Scientist: The target is a DUF1877 domain-containing protein from Actinomycetes.

Target sequence: MLMGMIWVGYRRDDLTARQILEDPEQLDELLDSDDDENSVDIDKAWHALHWLLNDNGHPTDDSLSETIFGGESIGEDLGYGPGRLLPADRVRAVARALGQIELNSLRTRMDARAMESAEIYPMIWDEDDVFDSYLAPAYDRLRRFYTAAAAANQAVIQTIC

Starting binder: MKKKFSLFERLSIFEEMIEKFGEDIVYEYIKSKGLNSGDFFFELSDDKVLDLYEEVEKFKKEQ

This is the structural model for those sequences.
Amino acid sequence: MLMGMIWVGYRRDDLTARQILEDPEQLDELLDSDDDENSVDIDKAWHALHWLLNDNGHPTDDSLSETIFGGESIGEDLGYGPGRLLPADRVRAVARALGQIELNSLRTRMDARAMESAEIYPMIWDEDDVFDSYLAPAYDRLRRFYTAAAAANQAVIQTIC
Amino acid sequence: MKKKFSLFERLSIFEEMIEKFGEDIVYEYIKSKGLNSGDFFFELSDDKVLDLYEEVEKFKKEQ
């Protein structure tokens, strides 16, 4: 039941996202969809990416904090909180902010000892090659996702299940 | 010195609540307080987490 916390984002036009906000049962259909083109699964990387984007480097932009945890709550608790809706204008701001952050900058911020002291889930950060084999691919998928959503003027629905 | 619960410790406490009090009871109580499990895992202070544990226990006994 509490084995893992997987972050998945879904991009939709603002009208569709608003309809889901107003009728949260529609979120169940979205969660059951196999629409890989309009979603991103970053597995358990969300906590580390949130920390690297924000807390270690002092947030310079609210948009970075909204990358993982943003927007309005949608309906009921899914097990680790409700889905959250980040509207298209905030998505564009997030994409712009992420576009200013090179992957190598995140690698430079990587600090296994600091991350273990902050107890960053799932506490695998002292393993060899974890940045290149796990975090970097997840970040690349996440950045590409926000870039695509922003280019399409879409909202993002964020879930942890 | 004040305790500082990691996410792992919060997950363990939550799992213990579910095992002891029942999943439906835990989520029902948290919802009744205007909260969700994300608040428990990611937002609430350690003191609030401990308070919630005791409150859920009391709520279960009242059922």

All the structures here are computed models, and the binding outcomes are predicted from them rather than measured.

What happens with phenylalanine in place of the binder's Leu7 and serine in place of its Asn36?

Colleague: That variant comes out behind in the prediction, so the starting binder remains our reference, the best design so far. Leu7, in helix 1, rests against the target's Met5, Trp46 and Tyr121, and loop residue Asn36 against its Asp77, Gly81 and Pro82. The variant has no reliable pose, and either mutation could be responsible.

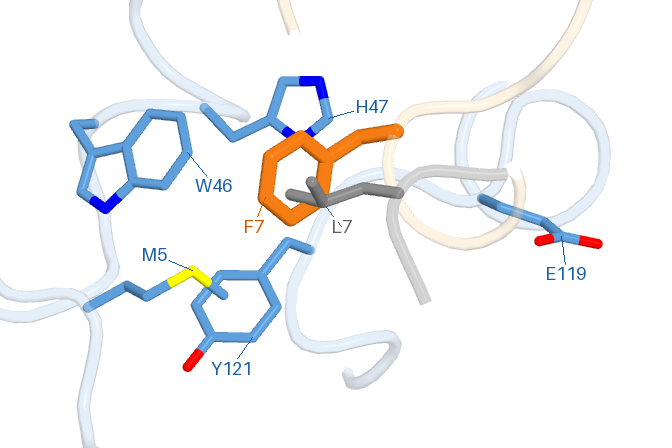
Phenylalanine in place of Leu7 near target Met5, Trp46 and Tyr121, with the old side chain gray, the new one orange and target residues blue. Throughout, dashed lines are the polar contacts of just the one model drawn; a bond that most other predictions lack is treated as absent in the text.

Scientist: And isoleucine in place of Leu11?

Colleague: It falls behind the reference. Leu11, also in helix 1, touches target Met5. The new contacts are uncertain, but branching nearer the backbone may fit that spot less well.

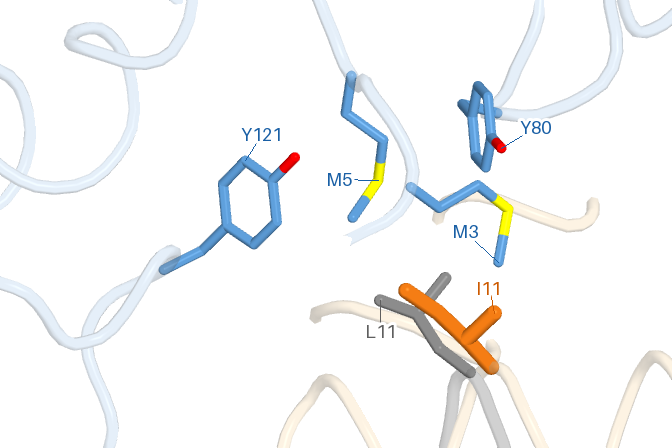
Isoleucine in place of Leu11, near target Met3, Met5, Tyr80 and Tyr121.

Scientist: What about methionine in place of Ser6, with glutamate in place of Phe14?

Colleague: The prediction puts that pair behind. Ser6, just before helix 1, hydrogen-bonds to target Glu119 through its backbone and side chain, while Phe14 makes no lasting contact. Losing the hydroxyl is a plausible cause, though no dependable pose confirms it.

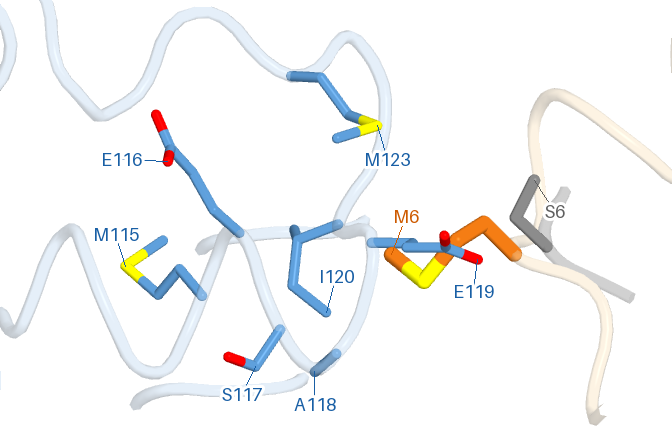
Methionine in place of Ser6, overlaid on the earlier pose near target Ala118 and Glu119.

Scientist: Suppose we put glutamate in place of Lys4, glutamine in place of Phe8, aspartate in place of Asn36 and leucine in place of Phe41?

Colleague: It comes out about level, so the reference stays. Phe8 lies against target Tyr121, Pro122 and Met123, whereas glutamine keeps only Met123. Asp36 brings a like charge close to target Asp77, Leu41 still meets target Tyr80, and position 4 loses a marginal touch on target Glu119. The contacts don't explain why this costs so little.

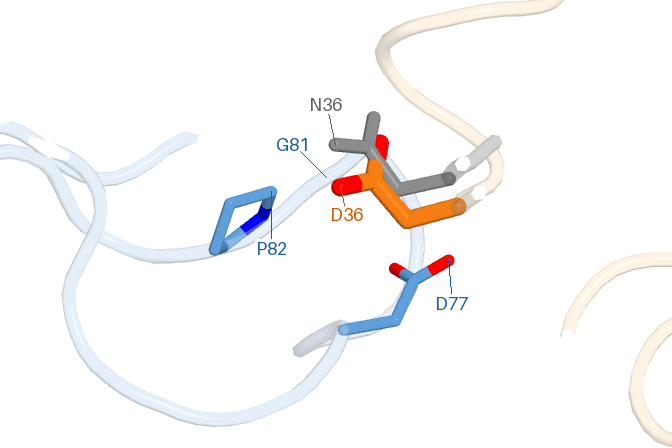
Aspartate in place of Asn36, beside target Asp77, Gly81 and Pro82.

Scientist: How about leucine in place of Phe8, and aspartate in place of each of Glu15, Glu23 and Ser37?

Colleague: This one comes out behind, without a trustworthy pose. Ser37, in helix 3, hydrogen-bonds to the target's Asp77 and the backbone of its Gly79 and Gly81. An aspartate there might repel Asp77, although the other mutations could contribute.

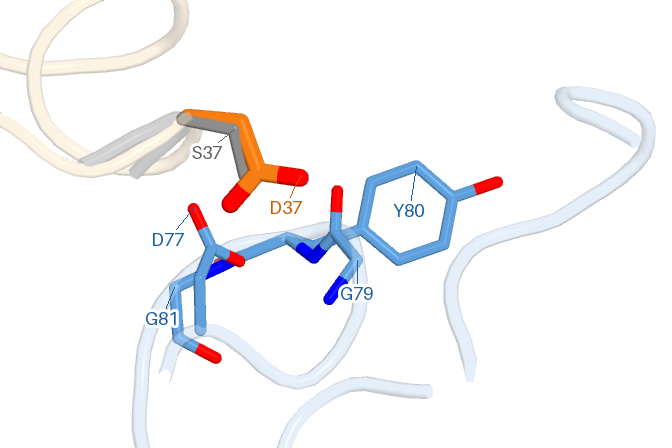
Aspartate in place of Ser37, overlaid on the earlier pose near target Asp77, Gly79 and Gly81.

Scientist: And just alanine in place of Ser37?

Colleague: Alanine also lands behind in the prediction. Its placement is uncertain, but it removes the hydroxyl without adding bulk or charge, which suggests that serine's side-chain hydrogen bonds matter.

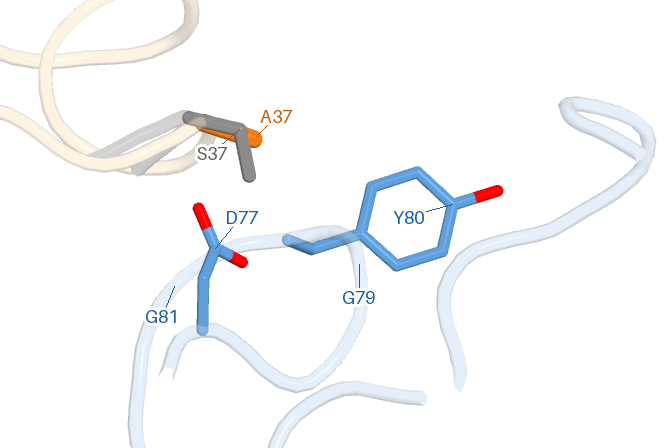
Alanine in place of Ser37, set on the earlier pose beside target Asp77, Gly79 and Gly81.

Scientist: What does methionine in place of Leu7 do?

Colleague: It trails the reference, and the complex is unresolved. Methionine is still hydrophobic, so the target's Met5, Trp46 and Tyr121 may prefer leucine's compact, branched shape.

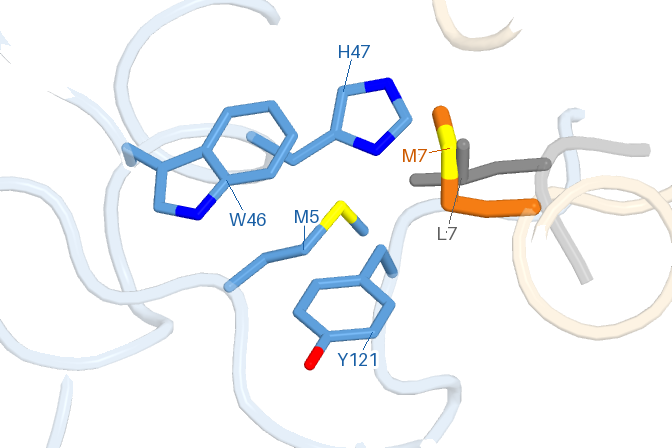
Methionine in place of Leu7, among target Met5, Trp46, His47 and Tyr121.

Scientist: What about asparagine in place of Met1, with tyrosine in place of Phe8?

Colleague: That comes out far ahead in the prediction and becomes the reference. Tyr8 keeps the target's Tyr121 and Met123, gives up its Pro122, and gains its Leu2 and Glu119. Elsewhere, binder Phe42 loses target Met5. Position 1 has no steady contact before or after, so tyrosine, an aromatic ring with a polar tip, is the likelier contributor, though it isn't tested alone.

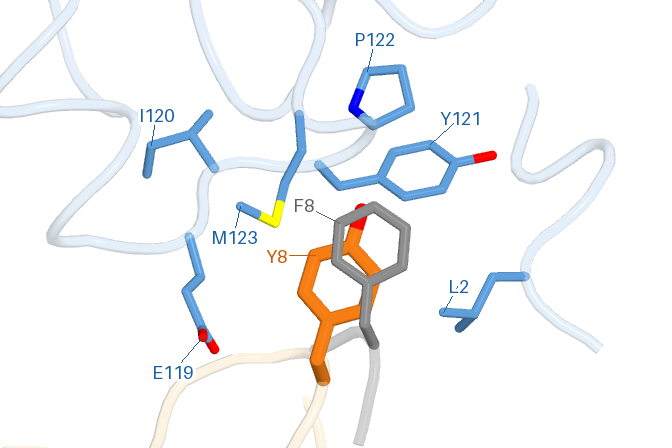
Tyrosine in place of Phe8, near target Leu2, Glu119, Tyr121 and Met123.

Scientist: Next, isoleucine in place of Glu15, histidine in place of Phe41, leucine in place of Phe42 and phenylalanine in place of Glu43?

Colleague: The variant falls far behind the new reference and can't be placed reliably. In helix 3, Phe41 meets target Tyr80, and Phe42 meets target Trp46, Phe69 and Ile160; both glutamates only graze the target. Disturbed hydrophobic packing may be the cost, but no mutation is isolated.

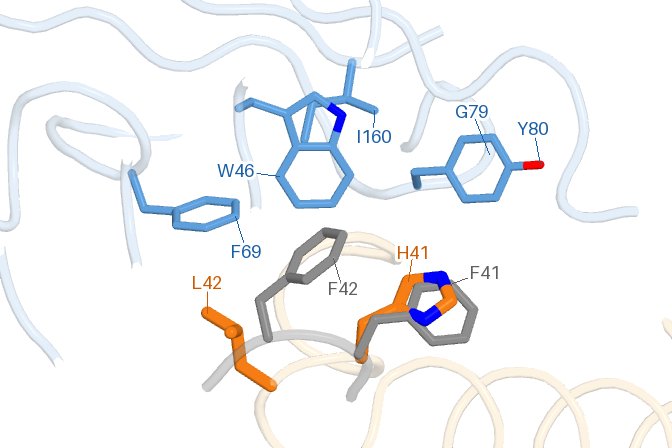
Leucine in place of Phe42 and histidine in place of Phe41, overlaid on the earlier pose near target Trp46, Phe69 and Tyr80.

Scientist: And leucine in place of Lys2?

Colleague: The prediction is essentially unchanged, and the mutation isn't kept. Neither side chain at this loop position steadily engages the target.

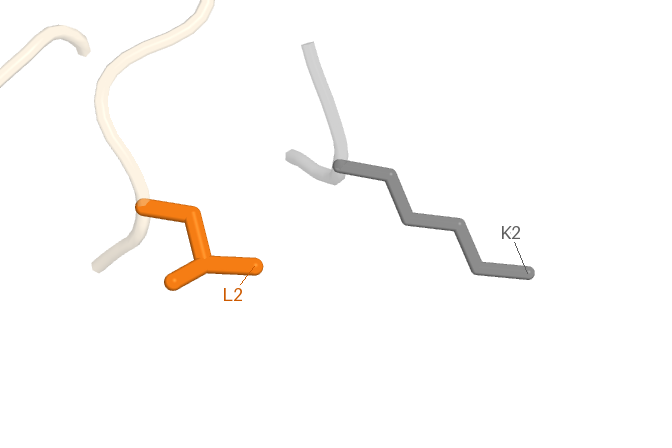
Leucine in place of Lys2, with the old binder overlaid on the new pose and no target residue close enough to draw.

Scientist: How about isoleucine in place of Ser6, serine in place of Tyr8, phenylalanine in place of Gly38 and isoleucine in place of Leu52?

Colleague: Together they come out far behind, with no clear pose. The hydroxyl that bonds to target Glu119 goes, as does the ring against target Tyr121. A bulky residue at 38 might also crowd the target loop around Tyr80. Leu52 has no regular contact to lose.

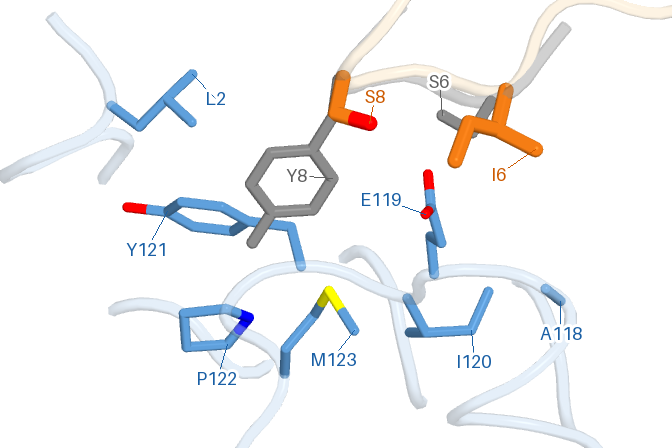
Serine in place of Tyr8 and isoleucine in place of Ser6, overlaid on the earlier pose near target Glu119, Tyr121 and Met123.

Scientist: Then arginine in place of Asn36, lysine in place of Ser37, glutamate in place of Asp39 and leucine in place of Phe42?

Colleague: The prediction leaves this far behind. Positive charges might seem suited to target Asp77, but lysine probably can't reproduce Ser37's short-range hydrogen bonds, and leucine offers less surface than Phe42. With the pose uncertain, these remain inferences.

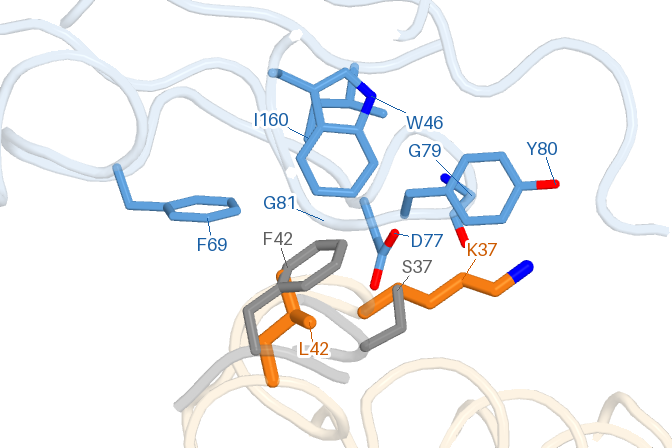
Leucine in place of Phe42 and lysine in place of Ser37, set on the earlier pose near target Trp46, Phe69 and Asp77.

Scientist: What does serine in place of Asn36 do by itself?

Colleague: It ends up far behind. In the reference, Asn36 leans on target Pro82. Serine may be too short for that, or may reshape the binder's loop; there is no firm pose to decide.

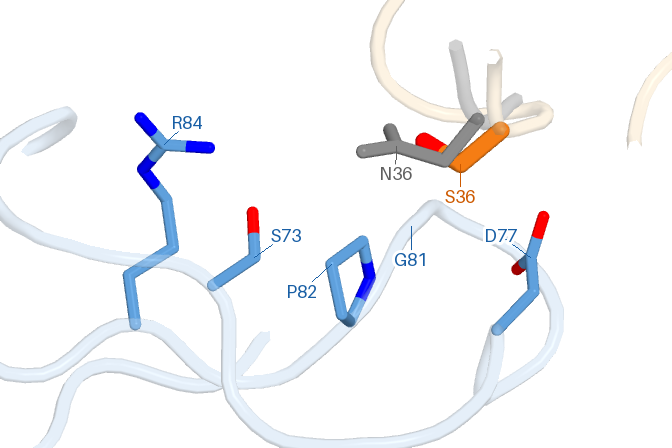
Serine in place of Asn36, near target Asp77, Gly81 and Pro82.

Scientist: And lysine in place of Ser6?

Colleague: That also comes out far behind, its placement unsettled. An opposite charge apparently doesn't substitute for the small hydroxyl bonding to target Glu119. Serine may also help cap helix 1.

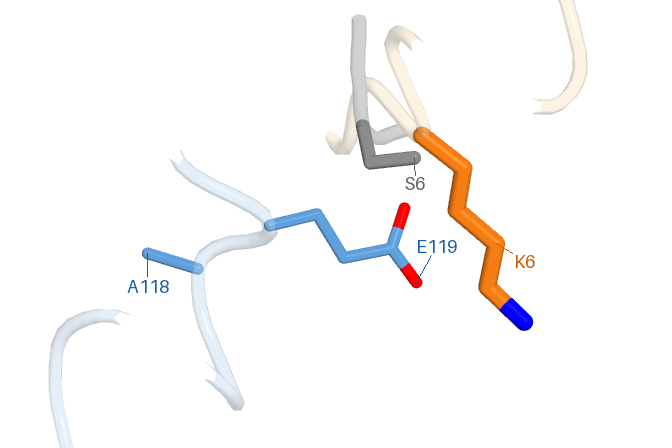
Lysine in place of Ser6, beside target Ala118 and Glu119.

Scientist: What about aspartate in place of Phe41?

Colleague: It drops far behind in the prediction. No convincing pose emerges, but a small, charged group is probably a poor replacement for a hydrophobic ring against target Tyr80.

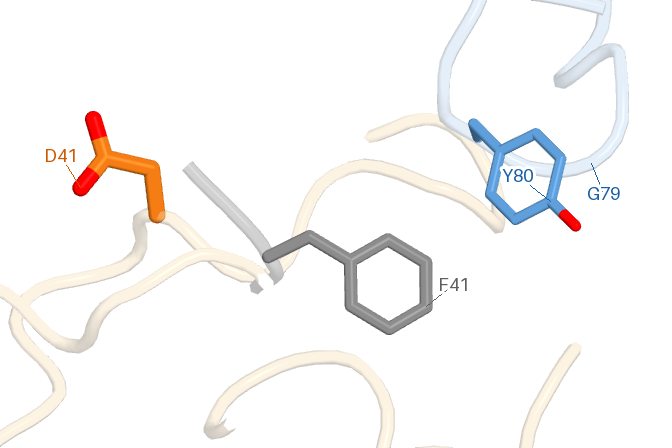
Aspartate in place of Phe41, overlaid on the earlier pose near target Gly79 and Tyr80.

Scientist: And phenylalanine in place of Glu43, alone?

Colleague: It comes out ahead and becomes the reference. Glutamate only brushes target Phe69, whereas phenylalanine settles against it, plausibly extending helix 3's hydrophobic face. The earlier variant containing this mutation presumably suffers from its other changes.

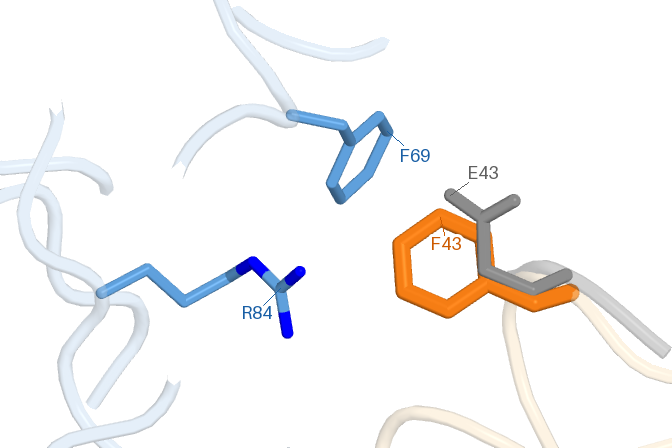
Phenylalanine in place of Glu43, beside target Phe69 and Arg84.

Scientist: How does asparagine in place of Ser37 fare?

Colleague: The prediction places it behind. Asn37 keeps its backbone hydrogen bond to target Asp77 and a bond to target Gly79, but loses the side-chain bond to Asp77 and the bond to target Gly81. The larger amide seems to fit this loop less precisely.

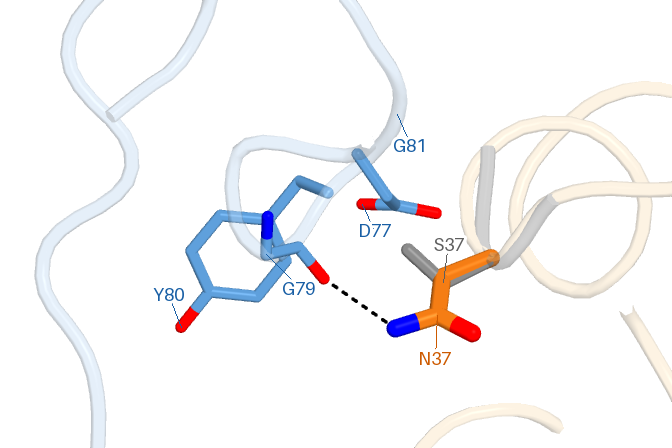
Asparagine in place of Ser37, near target Asp77, Gly79 and Gly81.

Scientist: Suppose we put leucine in place of Tyr8, methionine in place of Ile18, phenylalanine in place of Tyr27 and leucine in place of Phe41?

Colleague: That comes out far behind. Leu8 keeps target Glu119 and Met123 but loses Tyr121, while contacts at the other mutated positions stay the same. The missing ring may matter, yet the variant with Gln8 also loses target Tyr121 and stays level, so contacts don't fully explain the drop.

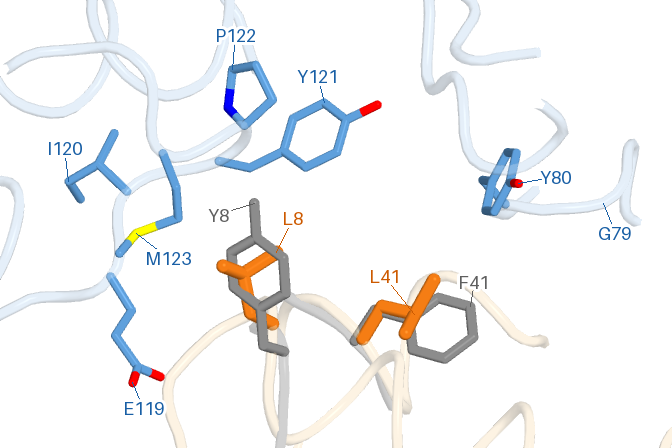
Leucine in place of both Tyr8 and Phe41, near target Tyr80, Glu119, Tyr121 and Met123.

Scientist: What about phenylalanine in place of Lys3, glutamate in place of Ile18, tryptophan in place of Tyr27 and glutamine in place of Lys33?

Colleague: This variant moves ahead in the prediction and is kept. Phe3 gains a contact with target His58, and Trp27, in helix 2, lies against target Asp77, which tyrosine hardly reaches in the previous reference. Positions 18 and 33 make no steady contact. Binder Phe43 also gains target Pro59, while binder Lys31 loses its salt bridge to target Glu76. Added aromatic packing may outweigh that loss, but the credit belongs to the set.

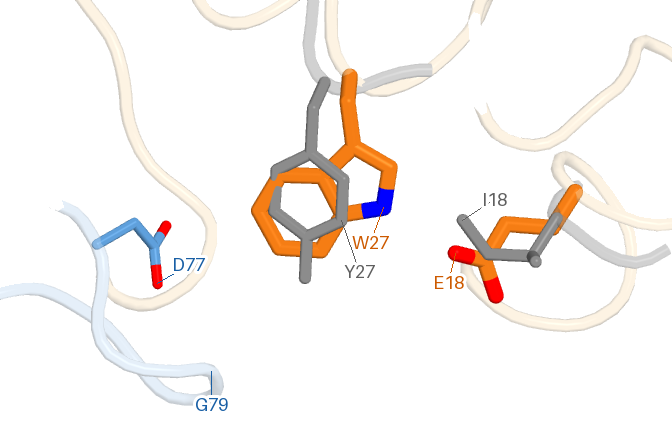
Tryptophan in place of Tyr27 and glutamate in place of Ile18, with target Asp77 and Gly79.

Scientist: Which design is best overall?

Colleague: That last variant, which comes out far ahead of the start, with a confidently predicted interface. It carries forward Asn1, Phe3, Tyr8, Glu18, Trp27, Gln33 and Phe43.

Final binder: NKFKFSLYERLSIFEEMEEKFGEDIVWEYIKSQGLNSGDFFFFLSDDKVLDLYEEVEKFKKEQ

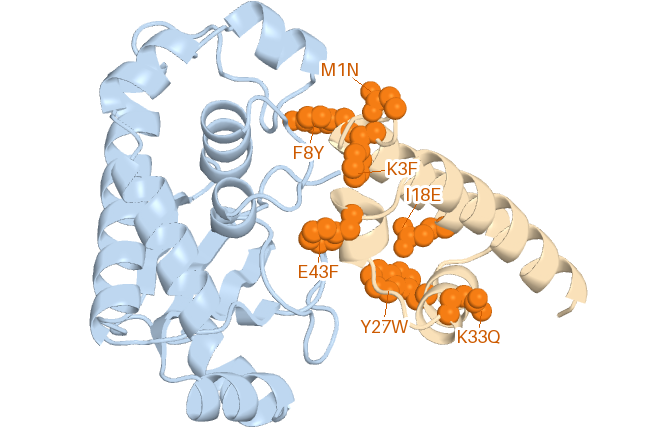
The whole final complex, with the target pale blue, the binder pale orange and side chains that differ from the start as orange spheres.

Scientist: So what does this target want from a binder?

Colleague: The predictions favor small hydrogen-bonding serines at binder positions 6 and 37, the first facing target Glu119 and the second target Asp77, Gly79 and Gly81. They also favor keeping Asn36 against target Pro82.

Around these, they favor hydrophobic and aromatic packing. In helix 1, Leu7 meets target His47 and Tyr121, and Tyr8 meets target Glu119, Tyr121 and Met123. In helix 3, Phe41 covers target Tyr80, Phe42 reaches target Trp46, Phe69, Tyr80 and Ile160, and Phe43 meets target Pro59, Phe69 and Arg84. Phe3 and Trp27 add contacts, though their support comes only from a combined variant.

The predictions argue against replacing either serine, even with a complementary charge, shortening Asn36 to serine, or putting aspartate at 41. Nor are hydrophobic residues interchangeable: leucine comes out ahead of the alternatives tried at 7 and 11.